# Tuning a nanobody against the KH domain of Era

The target is the KH type-2 domain of the GTPase Era from Staphylococcus aureus.

Target sequence: TSEEIPHAIGVNVDRMVKESEDRVHIEATIYVERDSQKGIVIGKGGKKLKEVGKRARRDIEMLLGSKVYLELWVKVQR

Starting nanobody, numbered sequentially along the chain: QVQLVESGGGLVQAGGSLRLSCAASGYTSGIIGYGWFRQAPGKEREGVAAMFFSGGLELYADSVKGRFTISRDKGKNTVYLQMDSLKPEDTATYYCAALQRLSPSKKYRHWGQGTQVTVSS

Backbone model:
């Protein structure tokens, strides 16, 4: 978990909506403890978060058998 | 190679609970996640819940969120679906699936045989 999403203390799926027979929209939030950790998880120019999302999207697509639009957010624990 | 066997289905009254089990056997190396699907007569199979081990990601269809919970035992060869507050609309054959990744070019999705869940009003 820390190797893929360092400093994450949890992940919540905020919304999962079937947009069509072969398409699913997923919104998920990665929680961290502090603002400084938020920058680390996102990475420079958002590159780290983008890579995490790409890998997760592919695995979810394979298991579900549907195309997936995945949006990831990083928030400090509420 | 990977065999998945579901159990725990049955007849239950609305508002009741059931716990489905999915036992994995055979060559289970490389399994990275499980899913539960369901199919009612005359309808397409739909995803109900999924879990991926890395990152602890759990997904639920909106129709079951808050009522169903996916989990697995410590041996990691059995995955569960706890179904609470059941409704007649949950009536379906429930299937377990496993996603196995052996290499970047060898990915497999395996299916169980299904277990029937019937929720009466």
């Amino acid at each position: 978990t820390s190797e893929e999403i360092p400093h994450a203390i949890g992940v919540n799926v905020d919304r999962m909506v079937k947009e069509s027979e072969d398409r699913v929209h997923i919104e998920a939030t990665i929680y961290v403890e502090r603002d400084s950790q938020k920058g680390i998880v996102i990475g420079k120019g958002g590159k780290k978060l983008k890579e995490v999302g790409k890998r997760a999207r592919r695995d979810i697509e394979m298991l579900l058998g549907s195309k997936v639009y995945l949006e990831l957010w990083v928030k400090v624990q509420r | 190679q990977v065999q998945l066997v579901e159990s725990g289905g049955g007849l239950v009254q609305a508002g009741g609970s059931l716990r489905l089990s999915c036992a994995a056997s055979g060559y289970t190396s490389g399994i990275i996640g499980y899913g539960w699907f369901r199919q009612a007569p005359g309808k397409e199979r739909e995803g109900v819940a999924a879990m991926f081990f890395s990152g602890g990601l759990e997904l639920y269809a909106d129709s079951v969120k808050g009522r169903f919970t996916i989990s697995r035992d410590k041996g990691k060869n059995t995955v569960y679906l706890q179904m609470d507050s059941l409704k007649p609309e949950d009536t379906a054959t429930y299937y377990c699936a496993a996603l196995q990744r052996l290499s970047p070019s060898k990915k497999y999705r395996h299916w169980g045989q299904g277990t029937q869940v019937t929720v009466s009003s």

All structures and binding effects described here come from computation, not from measurement.

## The CDR2 and CDR3 loops

Q: In round 1, what comes of S to L at position 54 in CDR2, together with R to K at position 101 in CDR3?

A: Predicted affinity is about level with the starting design, which stays. Binder position 54 trades a hydrogen bond to target E4 for contact with target T1. Lysine, positive like arginine, preserves the salt bridge to target D59.

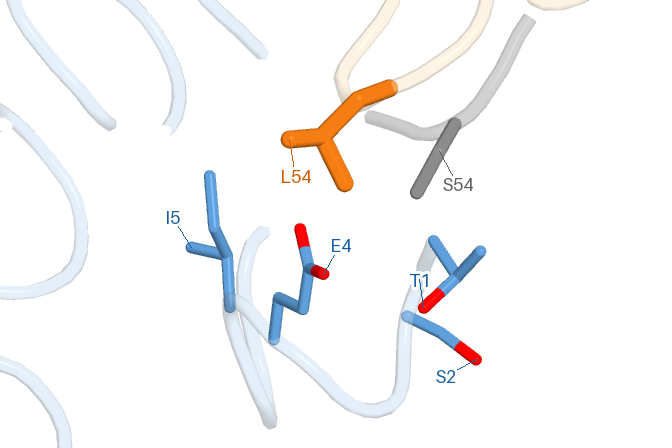
S to L at position 54, with the old side chain gray, the new one orange, and target T1, S2, E4 and I5 blue. Only one of the repeated predictions is pictured each time, with dashes for its possible hydrogen bonds; a bond that most other predictions lack is treated as absent in the text.

Q: What does Y to R at position 108 in CDR3 do in round 2?

A: Predicted binding hardly changes, and the replacement is dropped. The tyrosine only grazes target M62 and the arginine finds no lasting partner, so little seems to be at stake.

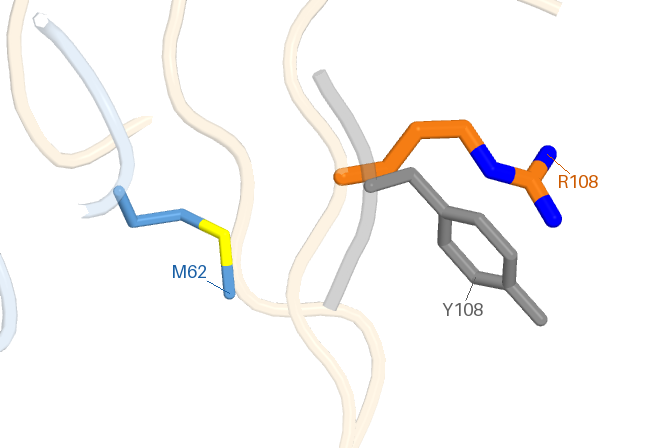
Y to R at position 108, beside target M62.

Q: How does round 3 fare, with E to F at position 58 in CDR2 and Y to V at position 108?

A: It underperforms severely in silico, and no reliable placement on the target emerges. The original residues merely brush target V13 and M62, respectively, so their contacts do not explain the loss, and neither replacement can be singled out.

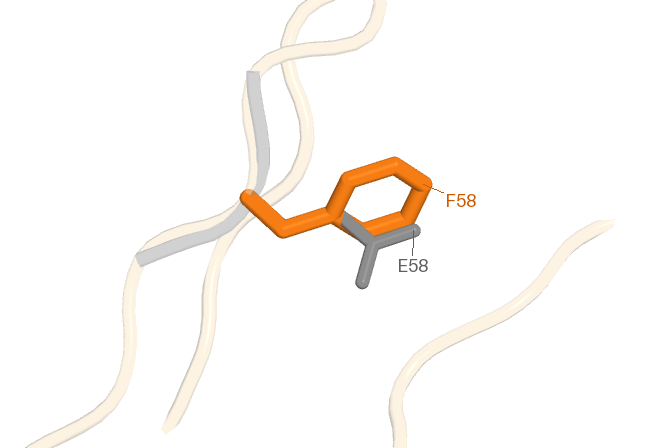
E to F at position 58, overlaid on the earlier design's pose, with no target residue near enough to draw.

Q: And E to Y at position 58 alone, in round 4?

A: Predicted affinity holds roughly steady, and the starting design stays. Tyrosine, like glutamate, only skims target V13. An aromatic ring here therefore seems insufficient to explain round 3.

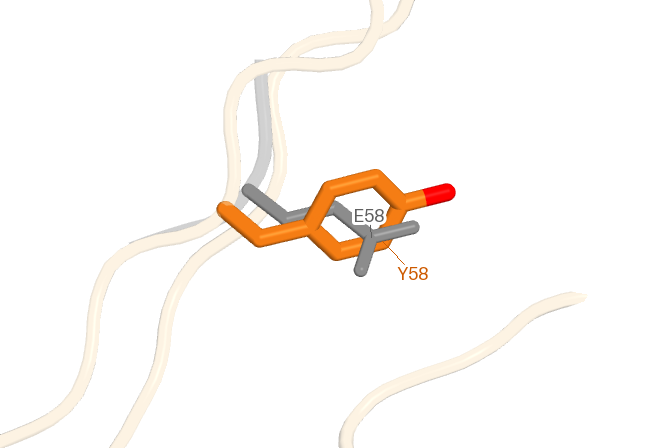
E to Y at position 58, with no target residue in drawing range.

## CDR1 and neighboring CDR2

Q: Round 5 brings I to T at position 32 in CDR1. What follows?

A: Predicted affinity rises, making this the best design so far. Isoleucine rests a nonpolar side chain against the charged target D59, whereas threonine offers a hydrogen bond, probably a better match. Elsewhere, binder S54 gains contact with target R55 and A56, binder F37 shifts from target L64 to L63, and binder L57 leaves target I60. Binder E44 also no longer sits near the like-charged target E21, which may help.

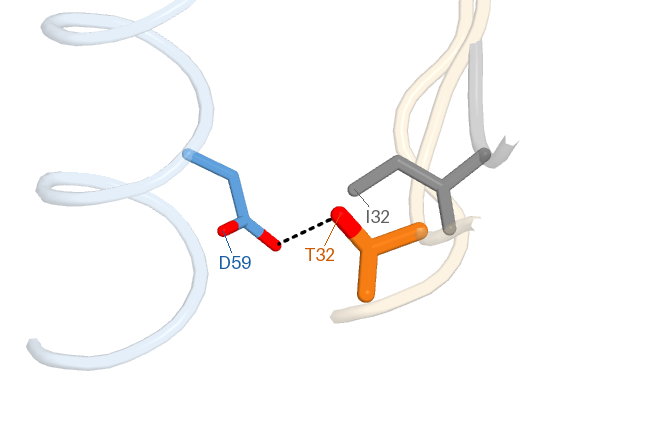
I to T at position 32, beside target D59.

Q: With binder T32 carried forward, what does S to R at position 54 do in round 6?

A: Predicted binding is much weaker. The serine lies against target R55 and A56, while the arginine touches target E4 and R55, bringing two positive charges together. Binder T32 also loses its hydrogen bond. Since leucine is tolerated here in round 1, repulsion is a likelier cause than size alone.

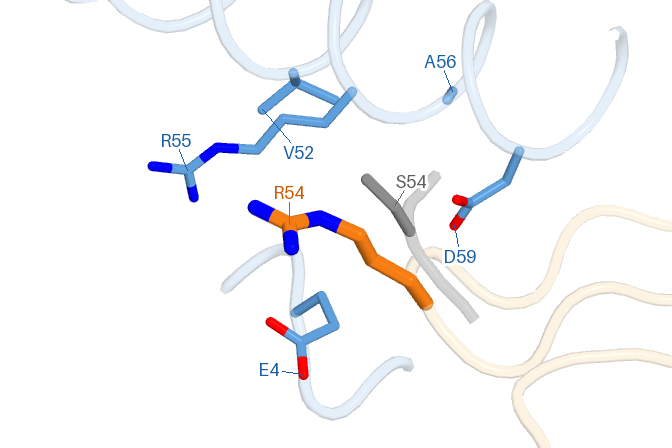
S to R at position 54, among target E4, V52, R55, A56 and D59.

Q: What about A to V at position 50 in CDR2, in round 7?

A: Predicted affinity falls sharply. Alanine lightly touches target L63, and with valine the binding arrangement becomes uncertain. There may be no room for a branched side chain.

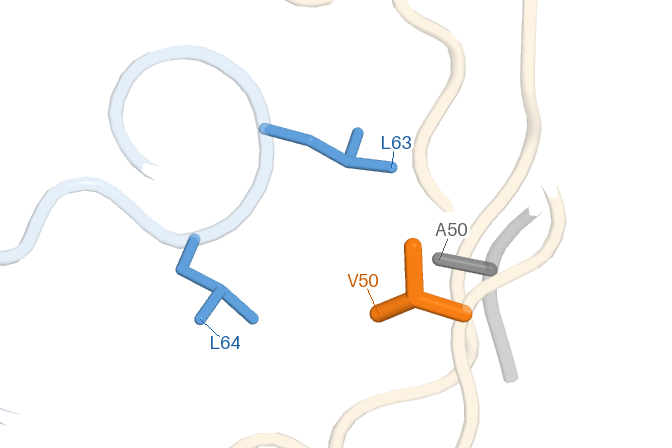
A to V at position 50, near target L63 and L64.

Q: How does L to M at position 57 in CDR2 play out in round 8?

A: The variant is predicted to bind worse. Leucine sits against target L70, while the longer methionine lies on target strand residues V11 and V13. Binder T32 loses its hydrogen bond and binder S54 leaves target R55 and A56, suggesting a poorer fit along the target helix.

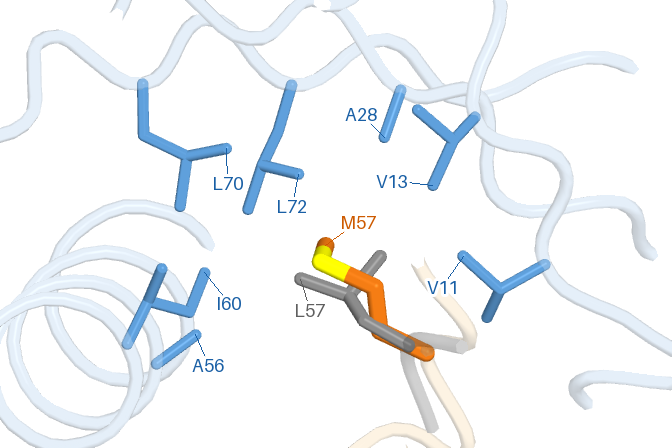
L to M at position 57, with target residues including V11, V13 and L70.

Q: Round 9 tries G to F at position 35 in CDR1. What happens?

A: Predicted affinity is far lower, with no dependable pose. Glycine, which has no side chain, just reaches target L63, and a phenyl ring plausibly overcrowds the spot.

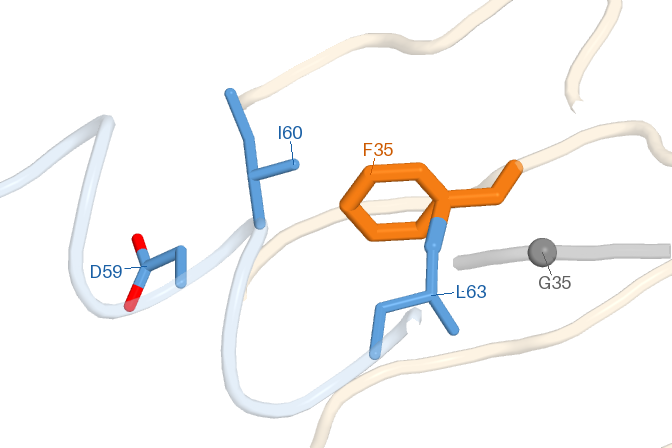
G to F at position 35, near target D59, I60 and L63.

Q: What of G to V at position 35, in round 10?

A: It too underperforms heavily in silico. Glycine's faint contact with target L63 again gives way to an uncertain pose. Even valine may be too large, or the nanobody may need glycine's backbone freedom here.

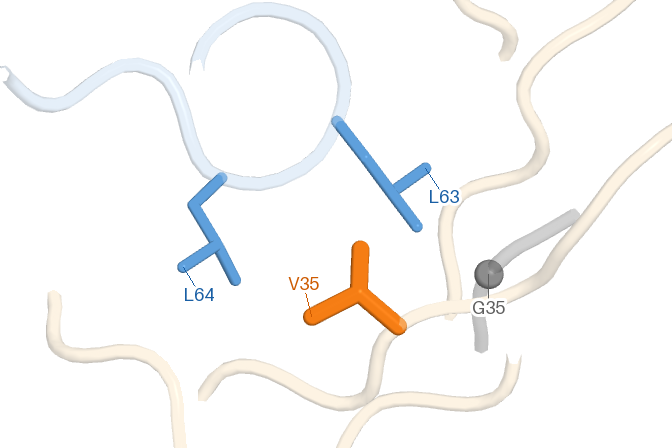
G to V at position 35, near target L63 and L64.

Q: In round 11, what is the effect of T to Y at position 32?

A: Predicted binding is far weaker. Tyrosine still hydrogen-bonds to target D59 and also leans on it, but the nanobody shifts. Binder F37 loses target L63, binder S54 loses target R55 and A56, and binder E44 again approaches target E21. The longer side chain apparently keeps the bond at the expense of the surrounding fit.

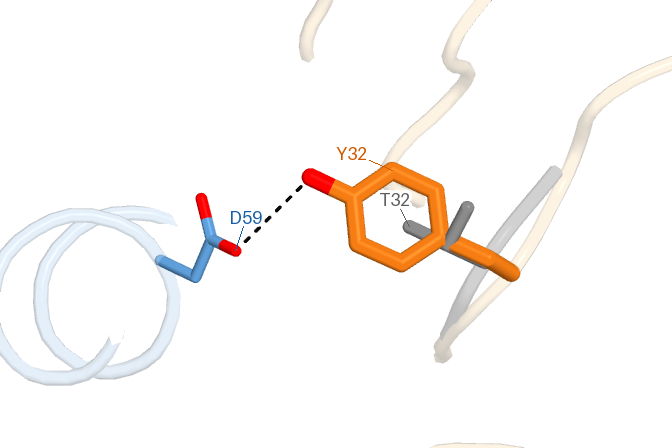
T to Y at position 32 beside target D59, with the old binder overlaid on the new pose.

## The CDR2 turn and surrounding loops

Q: Round 12 pairs G to D at position 56 in CDR2 with K to Q at position 107 in CDR3. What results?

A: Predicted affinity falls. Aspartate presses on target V11, which glycine only grazes, placing a charge against a nonpolar side chain. Glutamine retains just a trace of lysine's contact with target M62. Either change could be responsible.

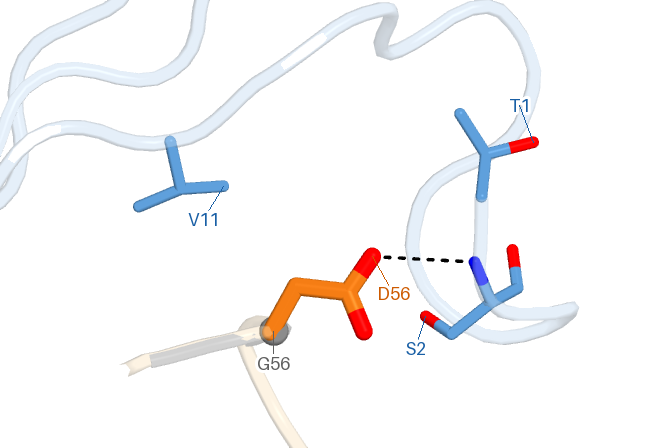
G to D at position 56, with target T1, S2 and V11.

Q: What do Y to S at position 34 in CDR1 and G to L at position 56 do in round 13?

A: Predicted binding is about the same, and neither is kept. Binder position 34 stays at the fringe of target L63, while the leucine skims target A8 through V11. New contacts, from binder F53 to target E4 and I5 and from binder F37 to target L64, may offset the loss of binder T32's hydrogen bond and S54's helix contacts.

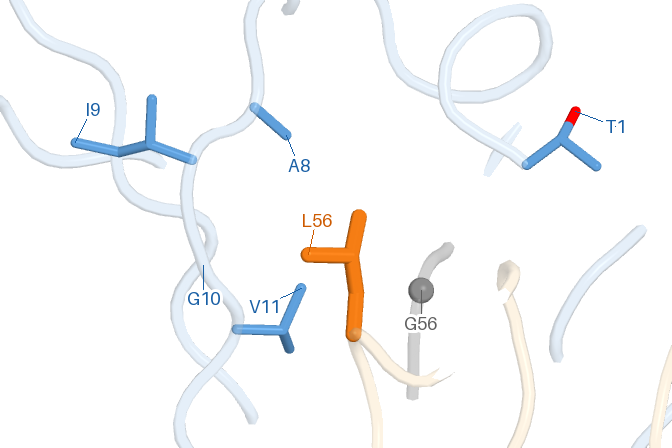
G to L at position 56, with target T1, A8, I9, G10 and V11.

Q: How does round 14 turn out, combining G to F at position 35 with G to L at position 55 in CDR2?

A: The pair is predicted to bind much worse. Both glycines have only slight contacts, whereas the phenylalanine meets target L63 and the leucine reaches target I5, V52, A56 and L72. However, binder R109 loses its hydrogen bond to the target L63 backbone, and binder L57 leaves target L70. The phenylalanine is very costly alone in round 9, so it may mask whatever the leucine contributes.

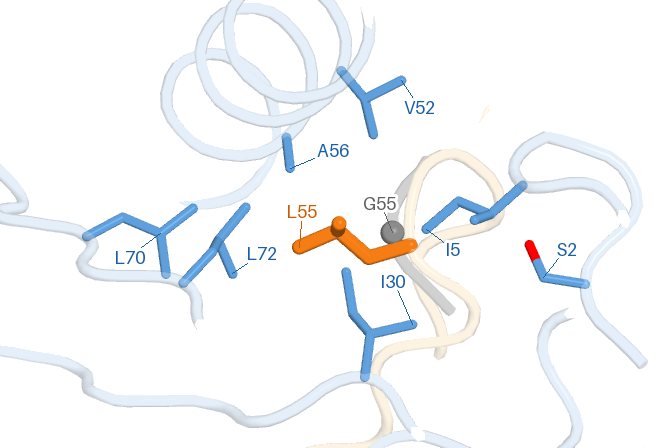
G to L at position 55, with target residues including I5, V52, A56 and L72.

Q: Round 15 makes two CDR2 replacements, L to G at position 57 and L to Q at position 59. With what effect?

A: Predicted affinity falls steeply, and the nanobody cannot be placed with confidence. Binder L57 normally covers target L70, and binder L59 covers target V13, M16 and I26. Removing one side chain and making the other polar probably leaves this hydrophobic surface poorly matched, though their shares cannot be separated.

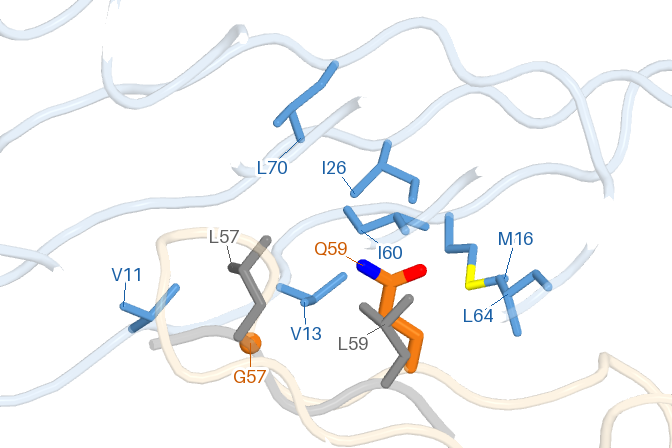
L to G at position 57 and L to Q at position 59, with target residues including V13, M16, I26 and L70.

Q: What does G to M at position 55 do in round 16?

A: It outperforms the best design so far in silico and takes its place. Where glycine hardly reaches the target, methionine nestles among target I5, I30, V52, A56 and L72. Its flexible, nonpolar side chain appears to fill a hydrophobic pocket between helix and strands. Binder L57 moves from target L70 to V13 and I60, while binder S54 gives up target R55 and A56.

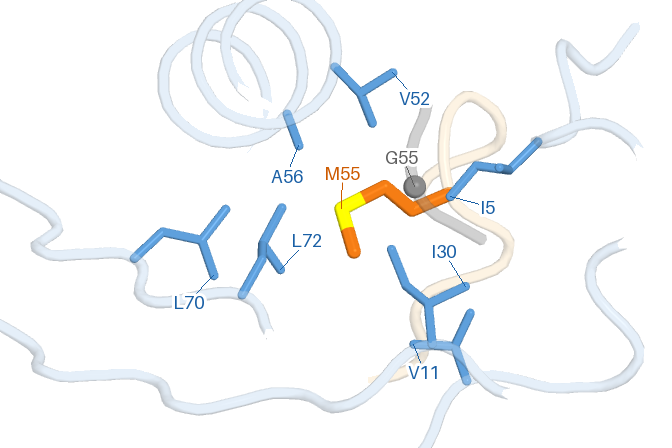
G to M at position 55, with target residues including I5, I30, V52, A56 and L72.

Q: With binder T32 and M55 in place, what comes of G to A at position 56 in round 17?

A: Predicted affinity is essentially unchanged, so glycine stays. Either residue only brushes target V11, and binder L57 loses contact with target V13 at no evident cost.

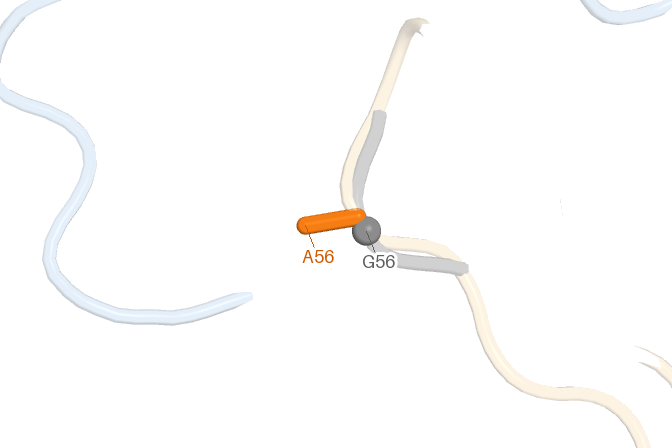
G to A at position 56, with no target residue close enough to show.

Q: Round 18 joins E to Y at position 58 with L to V at position 99 in CDR3. How does it compare?

A: Predicted binding is stronger, and both replacements are kept. Binder position 58 still only skims target V13. Leucine at position 99 touches target D59 and M62, while valine rests on target M62 and L63, a more uniformly nonpolar setting. Binder R109 also gains contact with target M62. The neutral round 4 hints that valine matters more, but it is never tested alone, so the credit belongs to the pair.

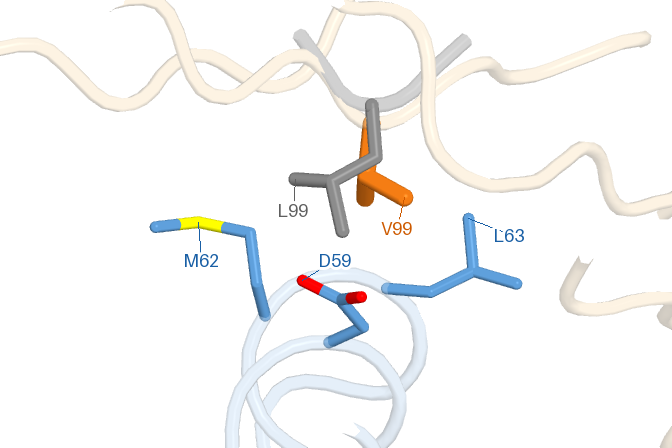
L to V at position 99, with target D59, M62 and L63.

## The whole interface

The best design overall comes from round 18 and carries I to T at position 32, G to M at position 55, E to Y at position 58 and L to V at position 99. Its predicted affinity is far higher than the starting design's, and its interface is modelled with confidence.

Final sequence: QVQLVESGGGLVQAGGSLRLSCAASGYTSGITGYGWFRQAPGKEREGVAAMFFSMGLYLYADSVKGRFTISRDKGKNTVYLQMDSLKPEDTATYYCAAVQRLSPSKKYRHWGQGTQVTVSS

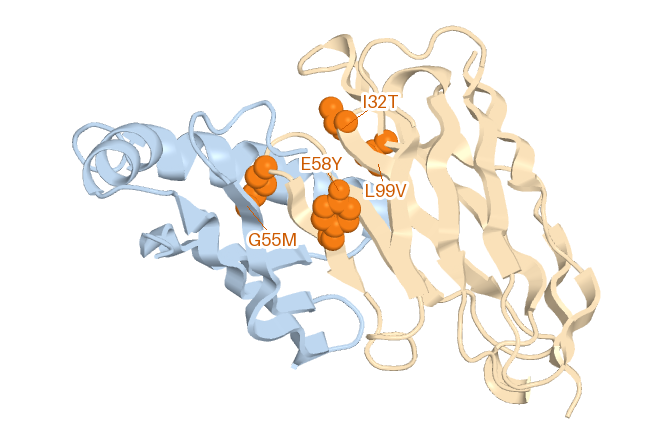
The final complex, with the target pale blue, the binder pale orange and the side chains that differ from the start as orange spheres.

Q: What does this target want from a binder?

A: The predictions favor a hydrophobic CDR2 face. Binder M55 fills the pocket around target I30, V52 and L72, binder F52 lies along the target helix at D59, I60 and L63, and binder L57 and L59 cover target V13, M16, I26 and I60. At the helix end, target M62 to L64 suit nonpolar contact from binder F37 and V99, with binder K107 alongside and R109 hydrogen-bonding to the target backbone.

For the acidic residues, the predictions favor polar partners. Target D59 takes a small hydrogen-bond donor at binder position 32 and a positive charge at 101. Binder R72 forms a salt bridge with target E3, while the backbone of binder F53 and S54 pairs with that of target E3 and E4.

The predictions disfavor larger side chains at binder positions 35 and 50, tyrosine at 32, arginine at 54, methionine at 57, and stripping away the leucines at 57 and 59 together. Added bulk appears to pay where a nonpolar pocket has room for it.